A glycine just short of the C-terminus, with no side chain to shield its backbone, was the most distinctive residue of this site on a bacterial phosphohydrolase. The site also took in an N-terminal helix and nearby loops, and the binder was a nanobody.

Target sequence: MGDSLTGLIVATTLVLPSKKLIDVDSPMVLRRFGERSFAKGTRRENIQMCQEKIGLSLEEFVRISLESMQKISNDLGL

Starting nanobody sequence: DVQLQASGGGSVQAGGSLRLSCVASQNISSLLLMGWYRQVPGSQRERVALIHEDLTSYAGSVEGRFTISRDNAKNSIYLQMNNLKPEDSAVYYCRAIGSGFYWGQGTQVTVSS

Co-folded model of the target and the binder:
């Protein structure tokens, strides 16, 4: 469940000119979530199921997940 | 756990080419991120190239000379290294990120002038 959102965040990072995770914000990720052709390996329905199960809005889920990944950006190499 | 086996290192003269291979023990389409790092003695491992699906990232020092690629059918990633320079000499490591962080055994690349 979280793996699908993590993959979308990585794809969002790698299409930036800087390719740096610190330069990604939640609006960017949410926009890419809405683009059906972007990161086709991301199972958006799994993101929605996880979000509904934990009781957060999509925006809150993206924000928390992005912040968690940014804390370990050096370990990710992004 | 993911096991990674790197190969393809060797000795080559400056200007030459090598292709590194890394075979994973599980389906690489299920991994978040794969890539190549390199290390000279006494230094930290430095990022060389990353790949996620069809998206790639390169260290500035190798951009235009190195190409990372993947072959899902062979559960492998590759690093094509062209126009090699003595400063490219290092132990090269394959890396995967999935449920954890995984490193392969290194393969030595030696570029002589």
């Amino acid at each position: 469940m979280g793996d699908s959102l993590t993959g979308l965040i990585v794809a969002t990072t790698l299409v930036l000119p800087s390719k740096k995770l610190i330069d990604v914000d939640s609006p960017m990720v949410l926009r890419r979530f809405g683009e059906r052709s972007f990161a086709k390996g991301t199972r958006r329905e799994n993101i929605q199921m996880c979000q509904e199960k934990i009781g957060l809005s999509l925006e809150e889920f993206v924000r928390i997940s992005l912040e968690s990944m940014q804390k370990i950006s050096n370990d990710l190499g992004l | 756990d993911v096991q990674l086996q790197a190969s393809g290192g060797g000795s080559v003269q400056a200007g030459g080419s090598l292709r590194l291979s890394c075979v994973a023990s599980q389906n690489i389409s299920s991994l978040l991120l794969m890539g190549w790092y390199r290390q000279v003695p006494g230094s930290q491992r430095e990022r060389v190239a990353l790949i996620h699906e069809d998206l790639t990232s390169y260290a500035g020092s190798v951009e235009g000379r190195f190409t990372i690629s993947r072959d899902n059918a062979k559960n492998s990633i590759y690093l094509q290294m062209n126009n090699l320079k003595p400063e490219d000499s290092a132990v090269y490591y394959c890396r995967a990120i999935g449920s954890g962080f995984y490193w392969g055994q290194g393969t030595q690349v030696t570029v002589s002038s």

Numbering runs sequentially along each chain, not by an antibody scheme. Every structure and every effect on binding was a computational prediction, not a measurement.

At the start, the binder's L32, H52 and L55 lay against the target's N-terminal helix, while its R47 and R95 hydrogen-bonded to the backbone of the target's tail.

The first step was L55M, in CDR2, where the leucine rested on target A11, L14 and V15. When it was modeled, the complex was greatly destabilized. No reliable pose emerged, perhaps because flexible methionine fitted this hydrophobic patch less snugly.

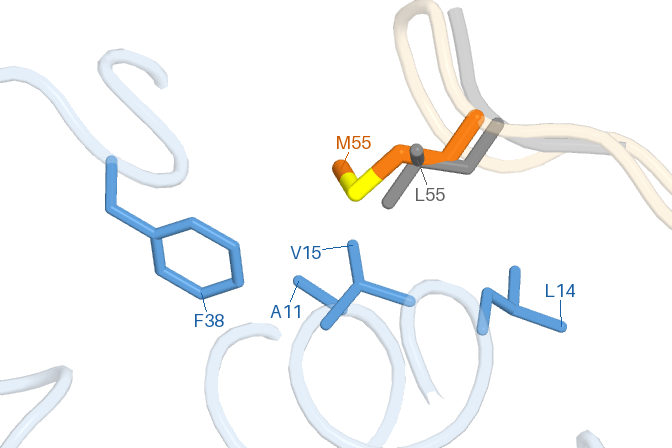
L55M near target A11, L14 and V15, with the old side chain gray, the new one orange and target residues blue. Throughout, dashed lines are the polar contacts of just the one model drawn; a bond that most other predictions lack is treated as absent in the text.

Next came E53V with S57D, both in CDR2. E53 had grazed the target loop from A39 to T42, and S57 had brushed target L14 and K19. The variant's affinity was estimated to be far below that of the starting design. It could not be placed with confidence, which such light contacts did not explain.

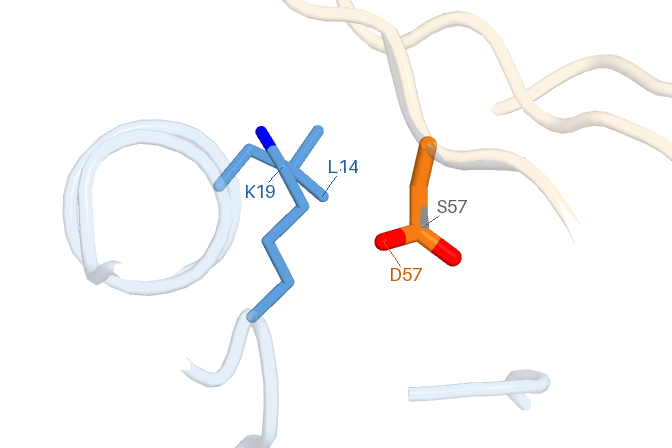
S57D laid onto the earlier pose, beside target L14 and K19.

L50N replaced a CDR2 leucine that only just reached target G77 and L78. It was predicted to make the nanobody a tighter binder, and became the best design so far. N50 hydrogen-bonded to the backbone of G77, suggesting that an amide suited this exposed main chain better than a hydrocarbon. Binder R95 and F101 also gained contacts with target L76, as did binder S57 with target K19.

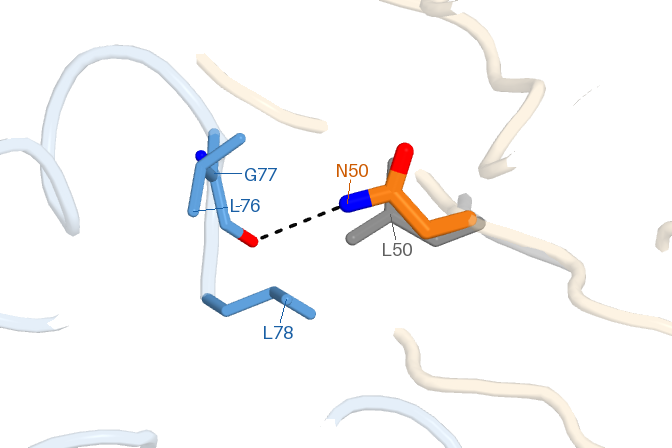
L50N beside target L76, G77 and L78.

L32Y in CDR1 was paired with F101N in CDR3. The leucine had touched target T6 and V10, and the phenylalanine target D75 and L76. The modeled complex was strongly destabilized. Y32 lay against target D3 and T6, while N101 made no lasting contact. Lost aromatic packing may have mattered, but the two effects could not be separated.

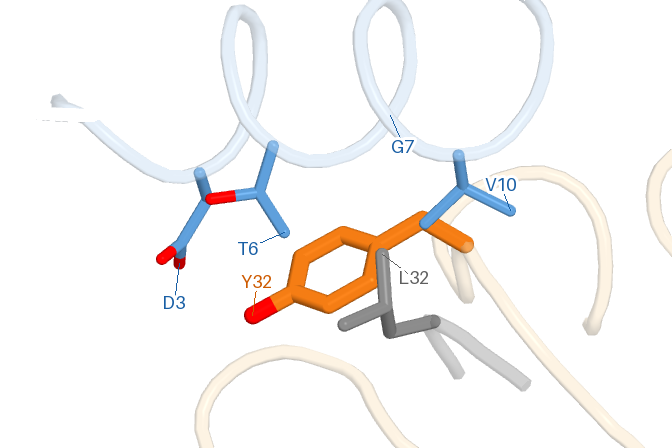
L32Y among target D3, T6, G7 and V10.

R95L removed the CDR3 arginine that hydrogen-bonded to the backbone of target D75 and L76. Estimated affinity fell far below that of the best design so far. No dependable pose remained, probably because a leucine side chain cannot donate hydrogen bonds.

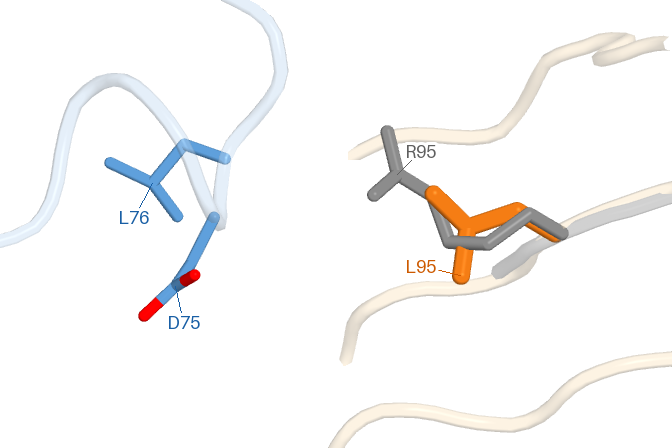
R95L laid onto the earlier pose, near target D75 and L76.

The following step combined N50T and E53K. N50 had bonded to target G77, and E53 had skimmed target A39 and G41. The pair was expected to make a much looser binder. The nanobody docked differently, with T50 packing against target D75 and bonding to its backbone, and K53 grazing target T6. Either substitution could have driven the shift.

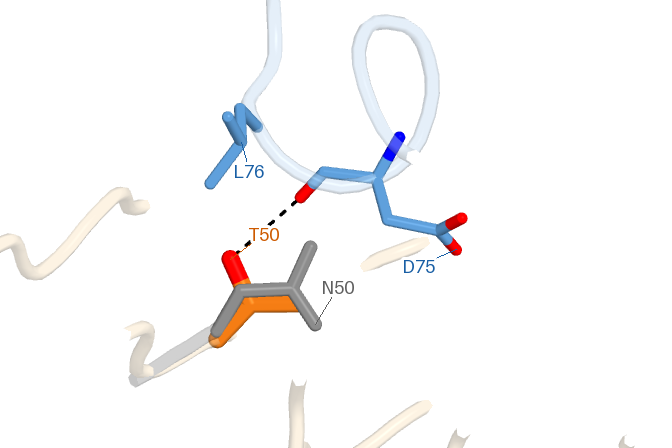
N50T near target D75 and L76, with the old binder laid onto the new pose.

L32H changed only the leucine lying on target T6 and V10. When it was modeled, the complex was stabilized, and H32 was carried forward with N50. The histidine packed against target D3 and T6 and hydrogen-bonded to the D3 backbone, so a polar ring probably suited the start of this helix. Binder E53 also settled on target A39, while binder H52 lost its packing on target G7.

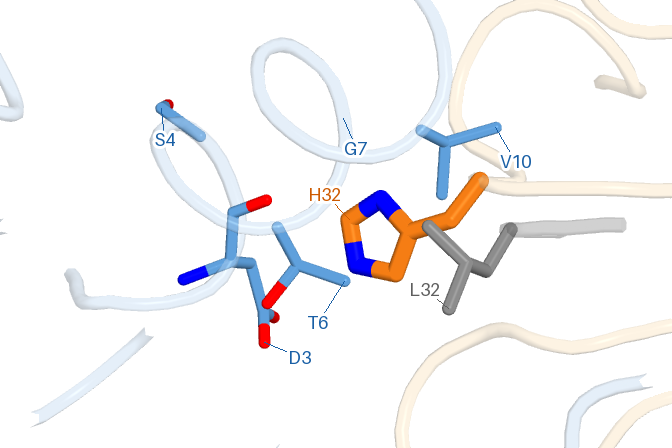
L32H among target D3, S4, T6, G7 and V10.

T56P and S57A altered neighboring CDR2 residues that met target K19, the first through a backbone hydrogen bond and the second by packing. Affinity was estimated to be far lower than for the best design so far. The pose became uncertain. Proline may have distorted the bonding backbone, although the alanine could also have contributed.

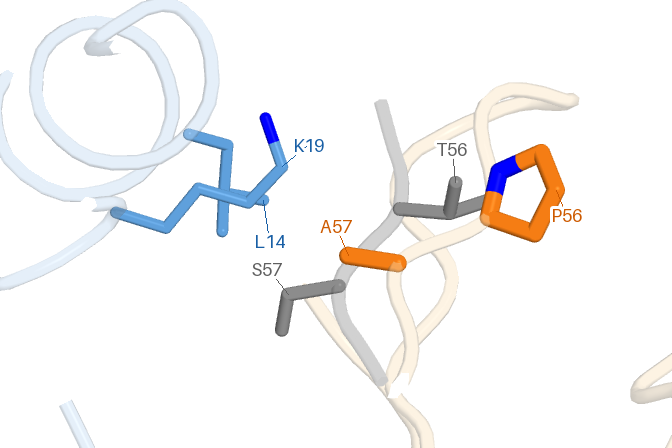
T56P and S57A beside target L14 and K19.

N50G removed the side chain bonded to target G77. The prediction was a far looser binder, with no settled pose. Leucine had held a pose without that bond, so glycine probably did further harm by leaving a gap or loosening the backbone.

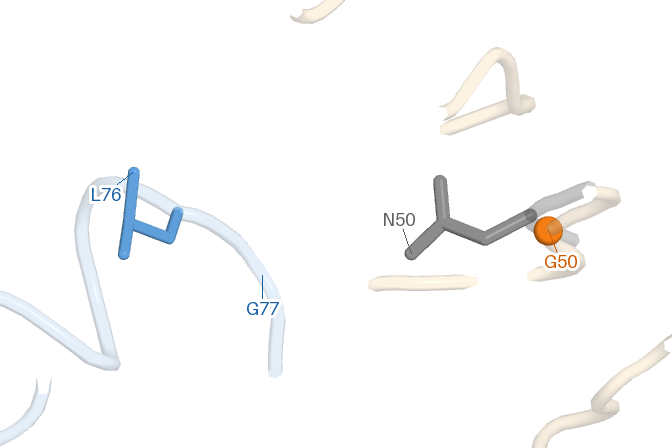
N50G beside target L76 and G77.

L55I put an isomer in place of the leucine on target A11, L14 and V15. In the model, the complex was severely destabilized and had no convincing arrangement. Together with the methionine result, this suggested that the patch needed leucine's shape as well as its hydrophobicity.

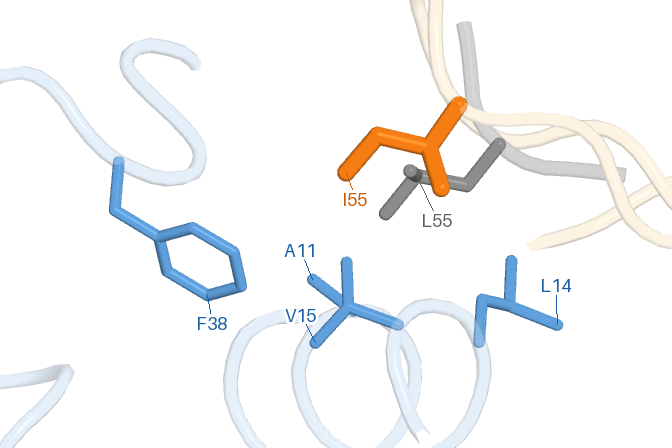
L55I near target A11, L14, V15 and F38.

T56D placed an acid where the binder's backbone bonded to target K19. Estimated affinity was close to that of the best design so far, and the substitution was not kept. The bond persisted, as a main-chain interaction can, and no salt bridge to the lysine appeared.

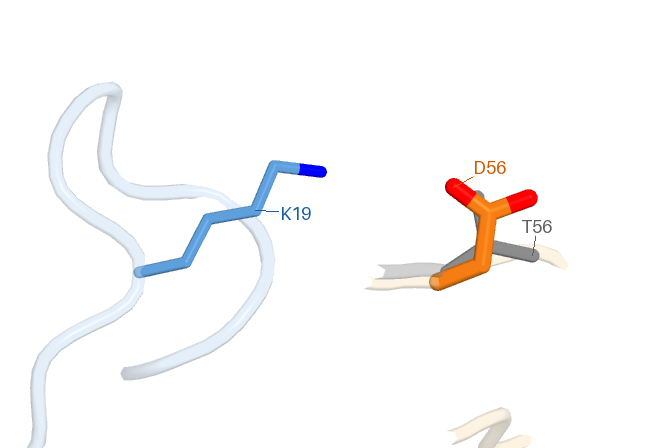
T56D beside target K19.

R95I again replaced the arginine holding the backbone of target D75 and L76. It was predicted to loosen binding greatly. Like leucine, isoleucine gave no trustworthy pose, presumably for the same lack of hydrogen-bond donors.

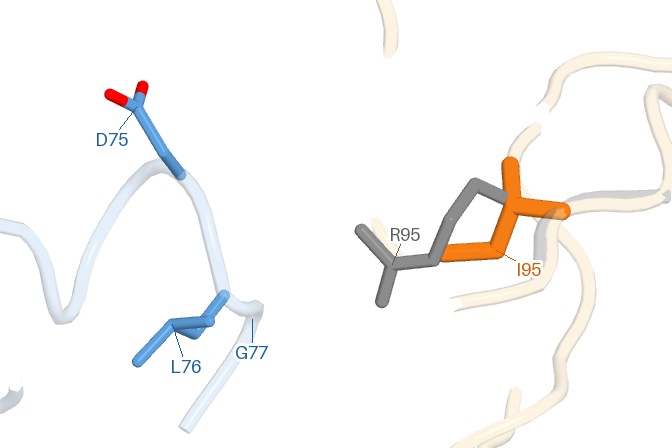
R95I laid onto the earlier pose, near target D75, L76 and G77.

H52M exchanged the CDR2 histidine resting on target V10 and A11 for a flexible chain. When it was modeled, the complex was greatly destabilized. The binder found no clear placement, hinting that a flat, rigid ring mattered against this helix.

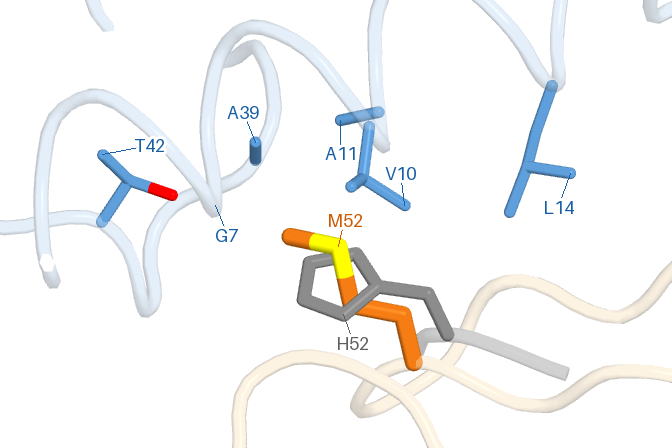
H52M near target G7, V10 and A11.

H52Y offered target V10 and A11 a larger ring in place of the same histidine. Affinity was estimated to be lower than for the best design so far, though the drop was smaller than with methionine. Y52 packed against target G7, V10 and A11 and hydrogen-bonded to target T42, while binder L33 reached target V10. These added contacts did not explain the decline.

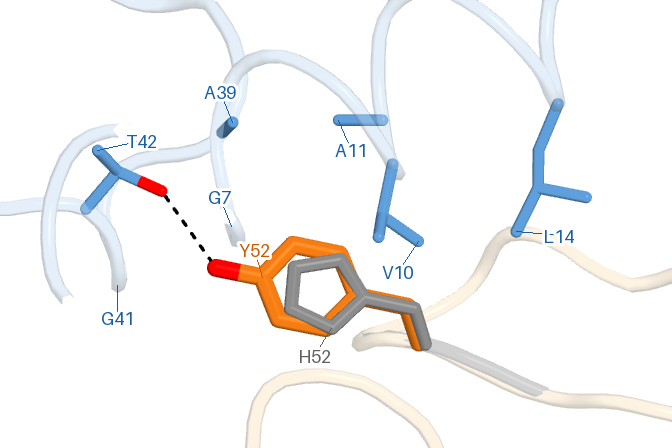
H52Y among target G7, V10, A11 and T42.

N50R put a long, charged side chain in place of the amide bonded to target G77. A much looser binder was predicted, and its pose was unresolved. Arginine can donate hydrogen bonds, but was probably too large for this space.

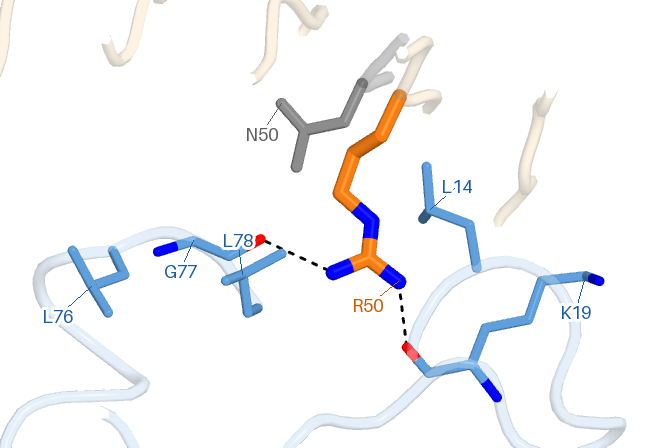
N50R near target L14, K19, L76, G77 and L78.

R95Y set an aromatic ring where arginine had bonded to target D75 and L76. The modeled complex was sharply destabilized, with no reliable pose. A hydroxyl apparently could not replace the positively charged guanidinium group, which suits the free carbonyls at the end of a helix.

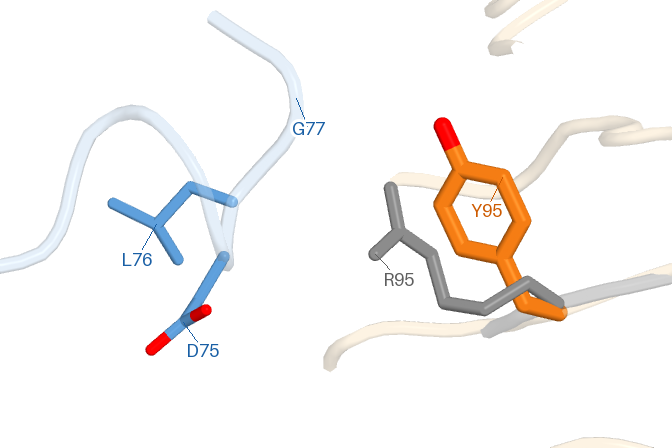
R95Y laid onto the earlier pose, near target D75, L76 and G77.

T56W and S57N returned to the two residues that met target K19. This variant's affinity was estimated to be higher than that of the best design so far, and both substitutions were kept. W56 retained the backbone bond and now packed against K19, while N57 touched target L14 and K19 and hydrogen-bonded to the backbone of target G77. The gain may have come from covering the lysine's hydrocarbon stem, from the added hold on the tail, or from both.

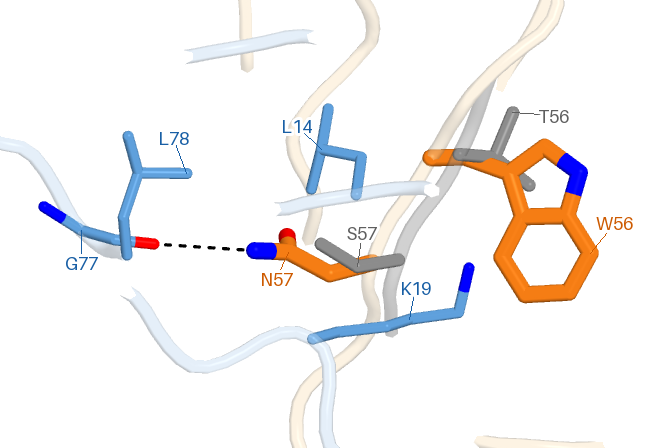
T56W and S57N among target L14, K19, G77 and L78.

I97Y and F101L changed CDR3, where I97 lay on target L76 and F101 on target D75 and L76. Predicted binding was neither tighter nor looser, so the pair was not kept. Y97 added contact with target T6, and binder R95 packed against target L76, which L101 no longer reached. Gains and losses may have canceled.

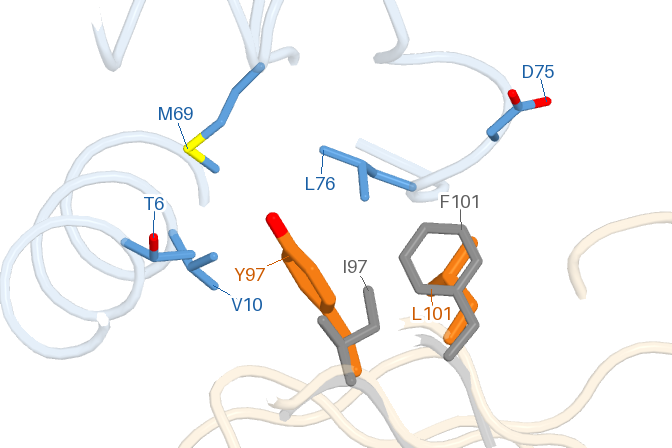
I97Y and F101L near target T6, D75 and L76.

The best design overall carried L32H, L50N, T56W and S57N. It was predicted to bind far better than the starting nanobody, and its interface was modeled with confidence.

Final nanobody sequence: DVQLQASGGGSVQAGGSLRLSCVASQNISSLHLMGWYRQVPGSQRERVANIHEDLWNYAGSVEGRFTISRDNAKNSIYLQMNNLKPEDSAVYYCRAIGSGFYWGQGTQVTVSS

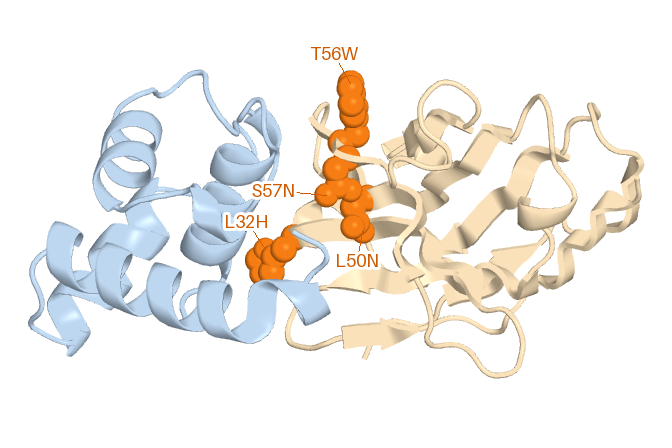
The whole final complex, with the target pale blue, the binder pale orange and side chains that differ from the start as orange spheres.

The predictions favored a binder that offered hydrogen bonds to this target's exposed backbone: arginine at position 95 for target D75 and L76, asparagine at 50 for target G77, and histidine at 32 for target D3. Against the target's N-terminal helix they favored particular shapes, histidine at 52 and leucine at 55. Near target K19 they preferred binder W56 and N57, tested only as a pair, with the backbone bond from position 56 intact. Binder L33, I97 and F101 supplied hydrophobic packing on the tail, where tyrosine at 97 with leucine at 101 did about as well.

The changes to avoid, on these predictions, were hydrophobic or aromatic replacements for R95, glycine or arginine at 50, methionine or tyrosine at 52, even close relatives of leucine at 55, and possibly proline at 56.